# Substitutions in a nanobody modelled against an archaeal sugar-phosphate isomerase

The starting design is a nanobody (VHH) that sits with all three CDRs and part of its framework against an archaeal RpiB/LacA/LacB family sugar-phosphate isomerase. Every structure and binding effect described here is computed, not measured.

Target sequence: MKKTIYLGFDHGAFQVRGFVRRYLGEKQVAYKDFSKEKLDPSDDYPDAVVPAAKAAAKDGSFAIVGCSSGTGSSIAANKVKGIRAAPLHDETLVYLARLHNDLNCLALRGMIFSSDIQMQTAGSYINLLSIKHTSVTEQEVRKLVKVFLETEFEGGRHQKRIEKIE

Starting nanobody: QVQLVESGGGLVQPGGSLRLSCVASGFTVSSHAMNWFRQAPGKEREFVAGVTRRGGKTNYADSVKGRFTVSRDDAKNTVYLQMNSLKPEDTGVYYCKRERGFFVPALWGQGTQVTVSS

Predicted complex (target, then binder):
């Protein structure tokens, strides 16, 4: 039985959407994409992410979603019953999330952020001096998606923990 | 054809032992996490014991630790569950499962009945 993977990206991850679609096409993995067909700088990530997550939950399959940081996409996807989403940028963390947490929704970042952080010594607050971003490479995206699709859930003691989330 | 077939169940007195076998066909058992579940009448399936892929770690439910041992024989493509010091609460249908991934659907065997009764 071949499963369909469900996609939902906003403008912040539109380039990453392209990388994902290319990878899935090359691997002959069926997908349905709820993202805008053209880049729309004013789109809202829940409008693509939530339908993708709902479709994945209904089908017992996976979703790949994204926005600028991946955080909002993960939050929105997790509101859908049956979805376990995380914003992951590291192959090892994707592997562990599949292996231990039965992750079924991978939230990708469209941008790599970096910053200088200043902590106020006289009080408790964080002040960011600057925020910069660079593009995510296609090679990085392909590696994350490959690990997401190819890593099996381990089960065992993790099964009961997953059941408590549902 | 891809399947799991459990065997070795039966009627046993409390304190007795049974060894369950789960023979896999159509795939290599050592390449996957393999788990045993059981289902008592009127209850949900519950995890019992499992072995991770490739010489992997074993894990046990608290209710069976010290009494049950899971193992794998790669030459026979078989997963075993050695059940010692059996109790009436161990009664149920025991299932072998190959765990799920995107390309590899979960696979259940048909189950084997274990009854622990005087």
């Amino acid at each position: 039985m071949k499963k369909t993977i469900y996609l939902g990206f906003d403008h912040g991850a539109f380039q990453v959407r392209g990388f994902v679609r290319r990878y899935l096409g090359e691997k002959q993995v069926a997908y349905k994409d709820f993202s805008k067909e053209k880049l729309d700088p004013s789109d809202d990530y829940p409008d693509a992410v939530v339908p993708a997550a709902k479709a994945a939950a209904k089908d017992g399959s996976f979703a790949i979603v994204g926005c600028s940081s991946g955080t909002g996409s993960s939050i929105a996807a997790n509101k859908v019953k049956g979805i376990r989403a995380a914003p992951l940028h590291d192959e090892t963390l994707v592997y562990l999330a599949r292996l231990h947490n039965d992750l079924n929704c991978l939230a990708l970042r469209g941008m790599i952020f970096s910053s200088d952080i200043q902590m106020q010594t006289a009080g408790s607050y964080i002040n960011l001096l600057s925020i910069k971003h660079t593009s995510v490479t296609e090679q990085e995206v392909r590696k994350l998606v490959k690990v997401f699709l190819e890593t099996e859930f381990e089960g065992g003691r993790h099964q009961k923990r997953i059941e408590k989330i549902e | 054809q891809v399947q799991l077939v459990e065997s070795g169940g039966g009627l046993v007195q409390p304190g007795g032992s049974l060894r369950l076998s789960c023979v896999a066909s159509g795939f290599t058992v050592s390449s996957h996490a393999m788990n045993w579940f059981r289902q008592a009448p009127g209850k949900e399936r519950e995890f019992v014991a499992g072995v991770t892929r490739r010489g992997g770690k074993t894990n046990y439910a608290d209710s069976v630790k010290g009494r049950f041992t899971v193992s794998r024989d790669d030459a026979k493509n078989t997963v075993y569950l050695q059940m010692n010091s059996l109790k009436p609460e161990d009664t149920g249908v025991y299932y072998c499962k190959r765990e799920r991934g995107f390309f590899v659907p979960a696979l259940w065997g048909q189950g084997t009945q274990v009854t622990v009764s005087s």

Numbering is sequential along each chain, not by an antibody scheme. The nanobody's His32, Ala33, Asn35, Thr52, Glu99 and Val104 line the target's Glu152–Gly155 loop, while framework Phe47 and Phe37 meet target Gly156 and Gln159. In CDR3, Arg100 forms a salt bridge with target Asp102, and Phe102 and Phe103 cover a largely nonpolar patch around target Val29 and Leu149. Each round alters the nanobody and is compared with the reference, the best design so far.

## Round 1

With p.Ala33Glu/p.Val104Ile, the modelled interface deteriorates. Ala33 in CDR1 and Val104 in CDR3 touch target Glu154 and Glu152, respectively. In the variant's altered pose, Glu33 finds no stable partner and Ile104 only grazes target Lys2. The acidic loop may repel another carboxylate, although neither substitution is isolated.

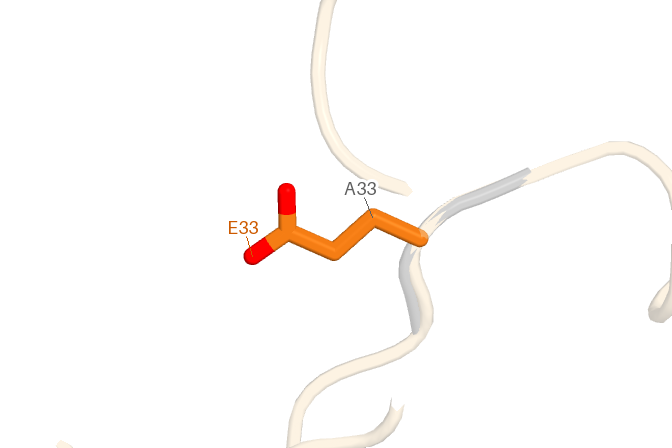
p.Ala33Glu with the old binder overlaid on the new pose, in the close-up colours of gray (old side chain), orange (new) and blue (target, here too distant to draw). Dashes in these pictures mark polar contacts in a single prediction; the text counts only contacts that most of the models share.

## Round 2

The variant p.Arg100Tyr/p.Phe102Leu/p.Val104Thr comes out far behind in the prediction and cannot be placed reliably. It removes the charge that pairs with target Asp102, shrinks the side chain on the nonpolar patch and adds a hydroxyl beside target Glu152. Any of these could contribute.

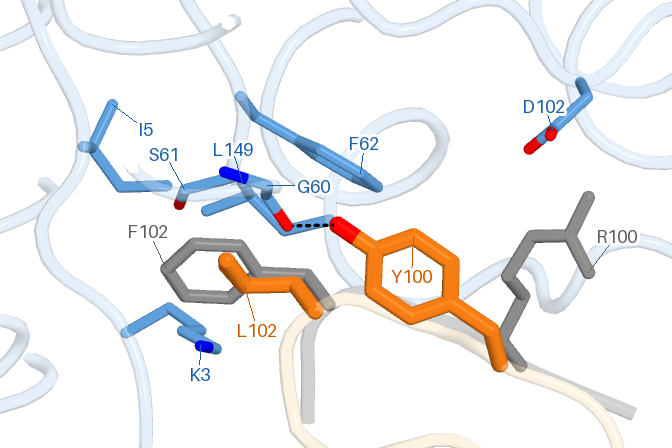
p.Phe102Leu and p.Arg100Tyr with target Ile5, Phe62, Asp102 and Leu149.

## Round 3

After p.Phe102Tyr alone, the modelled interface deteriorates sharply, leaving no dependable pose. The nanobody's Phe102 nestles among target Lys3, Ile5, Val29, Phe62 and Leu149. Tyrosine adds only a hydroxyl, which suggests that this greasy site lacks either room or a hydrogen-bond partner for it.

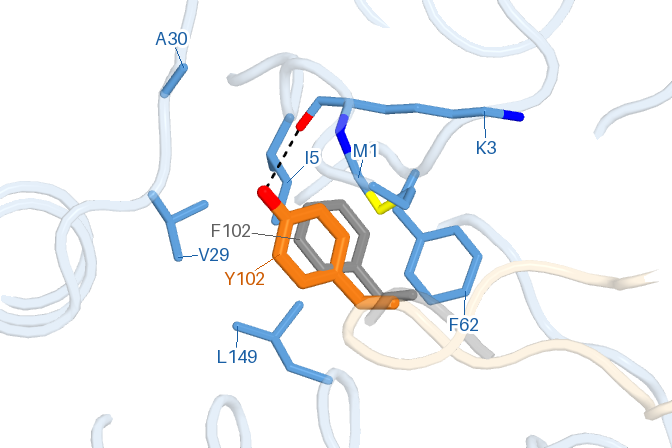
p.Phe102Tyr with target Lys3, Ile5, Val29, Phe62 and Leu149.

## Round 4

The pair p.Ala33His/p.Val104His comes out ahead in the prediction and becomes the reference. Where Ala33 touches only target Glu154, His33 also reaches Leu99 and Glu152, hydrogen-bonding to the latter through its backbone. His104 keeps valine's contact with target Glu152 and adds a hydrogen bond, while the nanobody's Arg100 loses its backbone bond to target Arg98. Imidazole offers both a flat face and a donor, plausibly suiting this acidic loop, but the credit cannot be divided.

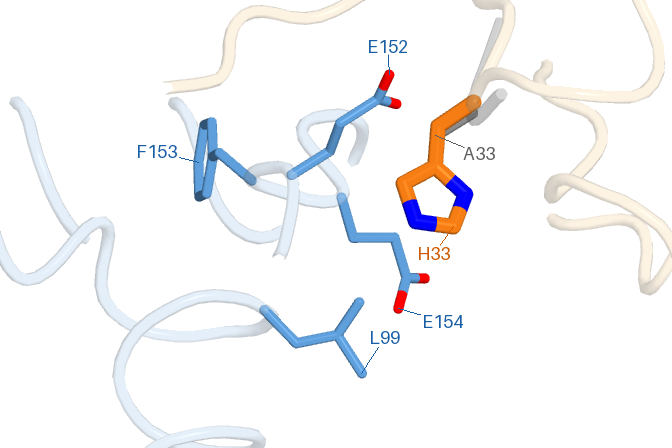
p.Ala33His with target Leu99, Glu152, Phe153 and Glu154.

## Round 5

The modelled interface deteriorates with p.Arg100Met. The backbone hydrogen bond to target Phe153 survives, but arginine's packing against that residue, its salt bridge to Asp102 and its hydrogen bond to Gln159 disappear. Methionine is long and flexible too, so the missing polar tip is a likely cause.

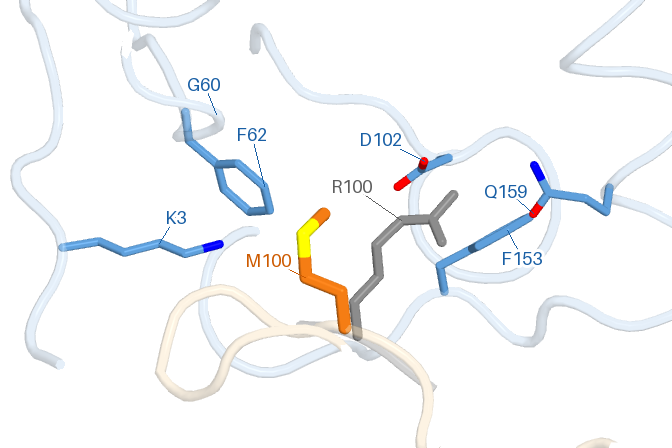
p.Arg100Met with target Asp102, Phe153 and Gln159.

## Round 6

Introducing p.His33Trp puts the design far behind in the prediction, with its placement uncertain. His33 fits against target Leu99, Glu152 and Glu154, and the fused rings of tryptophan are probably too bulky for that space.

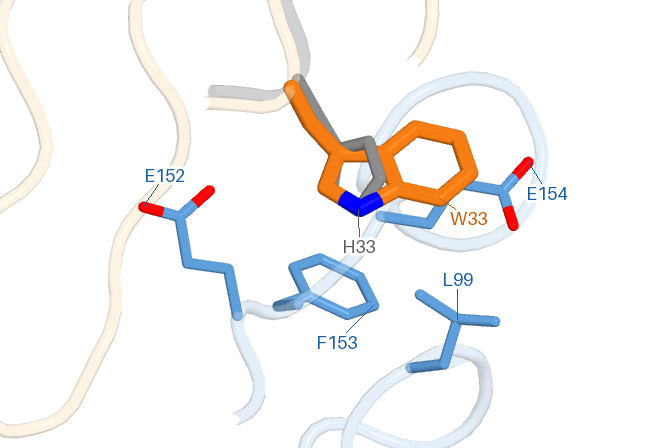
p.His33Trp with target Leu99, Glu152, Phe153 and Glu154.

## Round 7

With p.Phe102Leu by itself, the modelled interface deteriorates greatly and no trustworthy pose emerges. Leucine is hydrophobic, but presumably cannot span target Ile5, Val29, Phe62 and Leu149 as a flat phenyl ring does. This substitution could suffice to explain round 2.

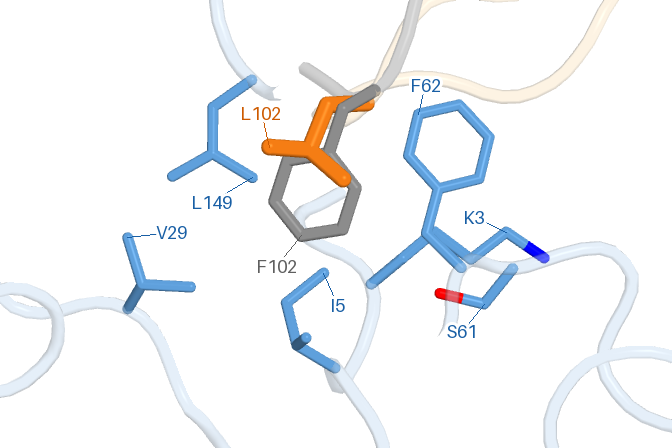
p.Phe102Leu with target Ile5, Val29, Phe62 and Leu149.

## Round 8

The combination p.Asn35Lys/p.Phe102Lys comes out far behind in the prediction, without a settled pose. Asn35 in CDR1 hydrogen-bonds to the backbone of target Glu154, a geometry the longer lysine may not reproduce. Lys102 brings charge to the nonpolar patch, likely a serious cost, though the two effects are not separated.

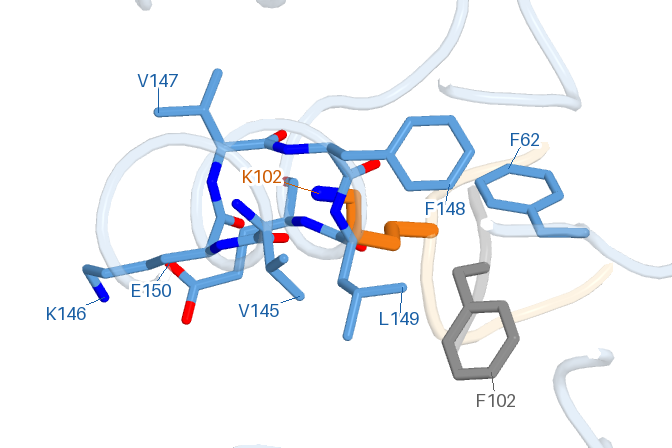
p.Phe102Lys overlaid on the earlier design's pose, with target Phe62, Phe148, Leu149 and Glu150.

## Round 9

Under p.His33Gln/p.Thr52Ile/p.Phe102Asn, the modelled interface deteriorates severely and the docking becomes unreliable. His33 and CDR2's Thr52 both touch target Glu154; the first loses its ring and the second its hydroxyl. A small amide at position 102 seems a poor match for the nonpolar patch, so little can be concluded about the other two substitutions.

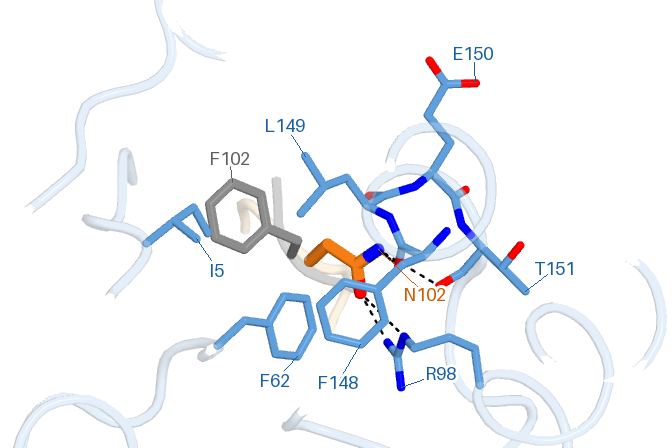
p.Phe102Asn with target Ile5, Phe62, Phe148 and Leu149.

## Round 10

Next, p.His32Phe/p.Arg100Ile comes out far behind in the prediction, yielding no credible arrangement. In the reference, His32 hydrogen-bonds to target Glu152, and Arg100 engages target Asp102 and Gln159. Neither replacement side chain can hydrogen-bond, which may explain the joint result.

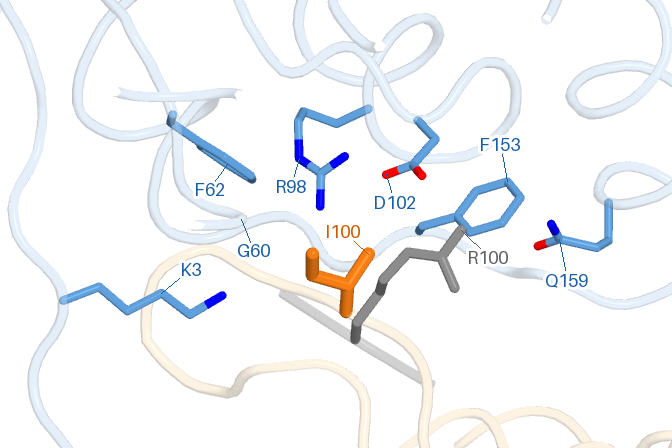
p.Arg100Ile with target Arg98, Asp102, Phe153 and Gln159.

## Round 11

With p.Asn59Glu/p.Glu99Met/p.Gly101Asn, the modelled interface improves, and all three are carried forward. In CDR2, Asn59 hydrogen-bonds to target Arg157. Glu59 forms a salt bridge with that arginine, bonds to its backbone and touches Gly156, despite lying near the like-charged target Glu154.

Met99 contacts target Phe153 and Glu154 instead of Glu154 and Gly155, removing a negative charge from beside the acidic loop. Gly101 only brushes the target, whereas Asn101 rests against Glu150 and Glu152 and hydrogen-bonds to the Glu150 backbone.

Elsewhere, the nanobody's Asn35 gains a bond to the target Gly156 backbone. Its Arg100 regains the backbone bond to target Arg98, but now lies near Arg84 and gives up its Phe153 packing and Gln159 bond. Better charge matching and fuller packing may both help; no substitution is tested alone.

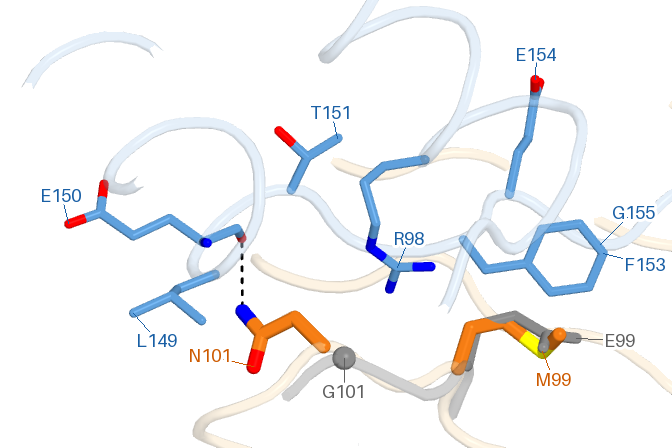
p.Glu99Met and p.Gly101Asn with target Glu150, Phe153, Glu154 and Gly155.

## Round 12

The set p.Asn35Ser/p.Arg100Tyr/p.Phe102Leu leaves the design far behind in the prediction, its position unresolved. Serine may be too short for Asn35's bonds to the backbone of target Glu154 and Gly156, and tyrosine cannot form the salt bridge to target Asp102. Leu102, already costly alone, could account for the result regardless.

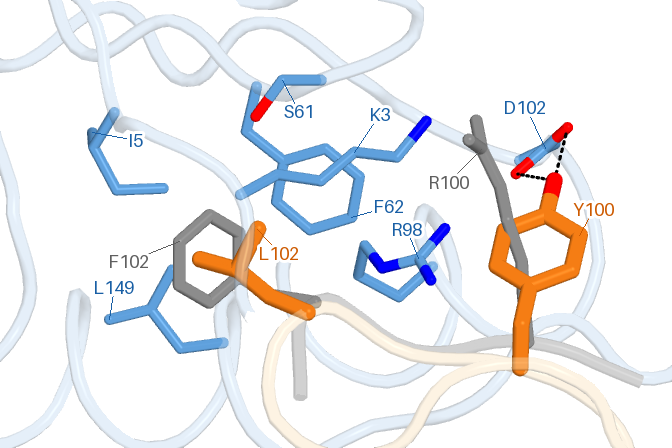
p.Arg100Tyr and p.Phe102Leu with target Phe62, Arg98, Asp102 and Leu149.

## Round 13

The modelled interface deteriorates steeply with p.His32Tyr/p.Glu59Trp/p.Arg100Glu, and no convincing pose remains. Tyr32 puts a larger ring beside target Glu152, Trp59 removes the charge paired with target Arg157, and Glu100 sets a carboxylate where arginine meets target Asp102. Crowding and repulsion are plausible but inseparable causes.

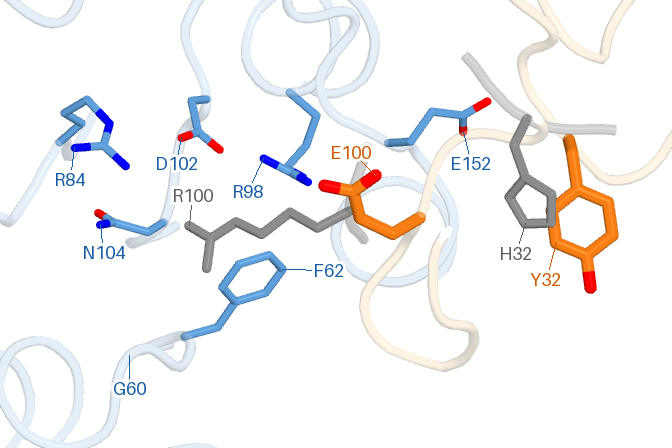
p.Arg100Glu and p.His32Tyr with target Arg84, Arg98, Asp102 and Glu152.

## Round 14

Combining p.Glu59Asp/p.Arg100Val/p.Phe103Leu gives a design that comes out far behind in the prediction and docks ambiguously. Asp59 has less reach toward target Arg157, and Val100 offers no polar group to target Asp102. Leu103 replaces the ring lying over target Val29, Leu149 and Glu150. Each smaller side chain may leave a contact unmade.

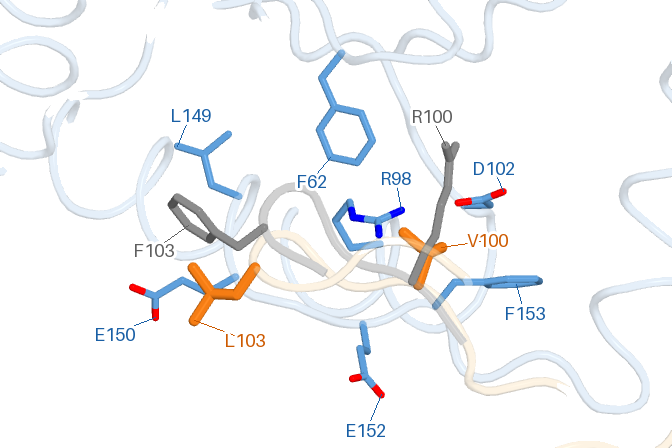
p.Arg100Val and p.Phe103Leu overlaid on the earlier design's pose, with target Asp102, Leu149, Glu150 and Phe153.

## Round 15

For p.Glu59Tyr/p.Arg100Asp, the modelled interface deteriorates heavily, with no well-defined pose. The substitutions remove the partners in the salt bridges to target Arg157 and Asp102. As in round 13, an acid at nanobody position 100 may be repelled by target Asp102, but position 59 changes too.

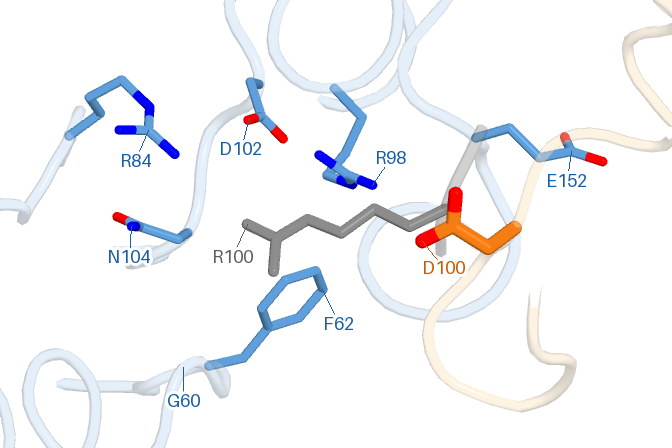
p.Arg100Asp with target Arg84, Arg98 and Asp102.

## Round 16

The single substitution p.Arg100Gln comes out ahead in the prediction and is adopted as the reference. Glutamine trades the salt bridge to target Asp102 for a hydrogen bond, keeps the backbone bonds to Arg98 and Phe153, and restores packing against Phe153. It also removes a positive charge from near target Arg84 and Arg98. Taken with round 5, this suggests that the site rewards hydrogen bonding without needing a charge.

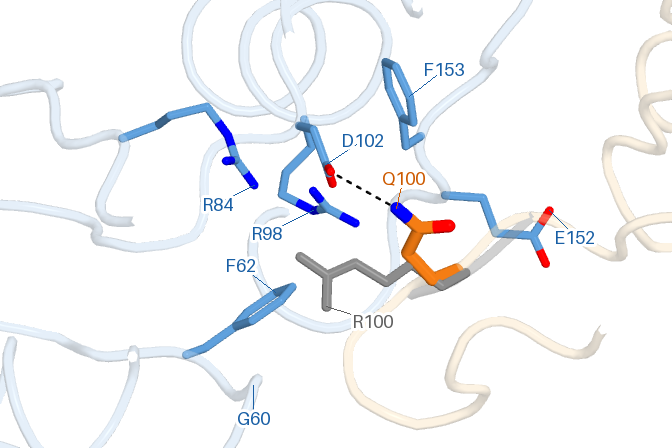
p.Arg100Gln with target Arg84, Arg98, Asp102 and Phe153.

## Round 17

On introducing p.His33Phe, the modelled interface deteriorates. Phenylalanine retains histidine's contacts with target Leu99, Glu152 and Glu154, including the backbone hydrogen bond, though the nanobody's Thr52 no longer touches Glu154. These contacts explain little; a smaller, polar ring may better suit the neighbouring carboxylates.

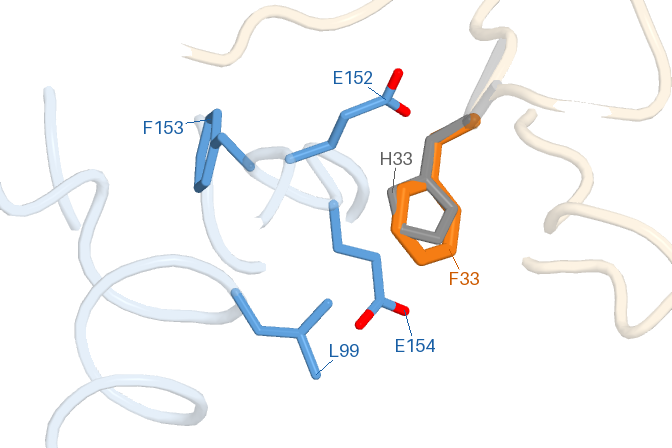
p.His33Phe with target Leu99, Glu152, Phe153 and Glu154.

## Round 18

The variant p.Lys57Tyr/p.Met99Asn/p.Asn101Tyr comes out far behind in the prediction and lacks a reliable pose. Lys57 in CDR2 has only marginal contact with target Glu154. Asn99 offers less nonpolar surface to target Phe153, and Tyr101 may be too large for asparagine's place against target Glu150 and Glu152. The individual effects are unknown.

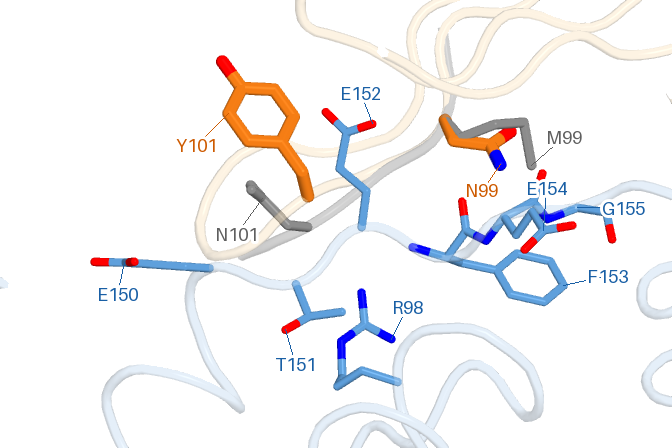
p.Asn101Tyr and p.Met99Asn overlaid on the earlier design's pose, with target Glu150, Glu152, Phe153 and Glu154.

## The resulting design and the target's preferences

The best design is that of round 16, carrying p.Ala33His/p.Asn59Glu/p.Glu99Met/p.Arg100Gln/p.Gly101Asn/p.Val104His. It comes out far ahead of the start in the prediction, although its interface is modelled with only moderate confidence.

Final nanobody: QVQLVESGGGLVQPGGSLRLSCVASGFTVSSHHMNWFRQAPGKEREFVAGVTRRGGKTEYADSVKGRFTVSRDDAKNTVYLQMNSLKPEDTGVYYCKRMQNFFHPALWGQGTQVTVSS

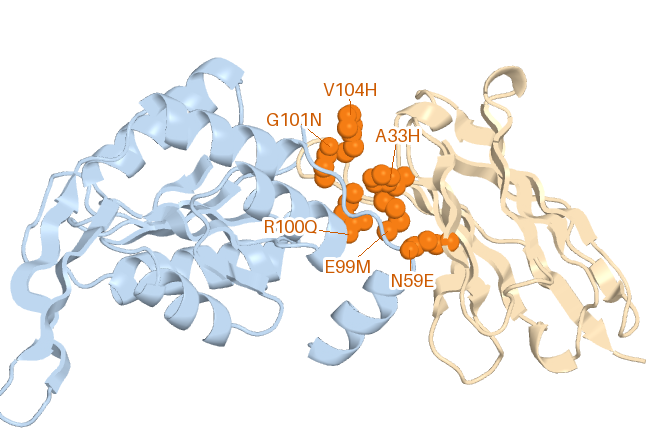
The whole final complex, with the target pale blue, the binder pale orange and side chains differing from the start as orange spheres.

Single substitutions give the firmest guidance. The predictions favor phenylalanine at nanobody position 102, over target Ile5, Val29, Phe62 and Leu149. At position 100 they favor a neutral amide that hydrogen-bonds to target Asp102, and at position 33 a compact, polar histidine against target Leu99, Glu152 and Glu154.

The remaining preferences are less certain. The favored design lines the target's Glu150–Arg157 stretch with hydrogen-bonding His32, Asn35, Glu59 and Asn101, with Thr52 and Met99 supplying packing. Phe103 extends the nonpolar contact, and framework Phe37 and Phe47 meet target Gln159. Neither Glu59's salt bridge nor His104's contacts appear in the final model, so they may be dispensable.

The predictions argue against changing the phenyl ring at position 102, even to tyrosine or leucine, and against larger aromatics at 33 or methionine at 100. More tentatively, they disfavor acids at 33 and 100, where the target already presents negative charge.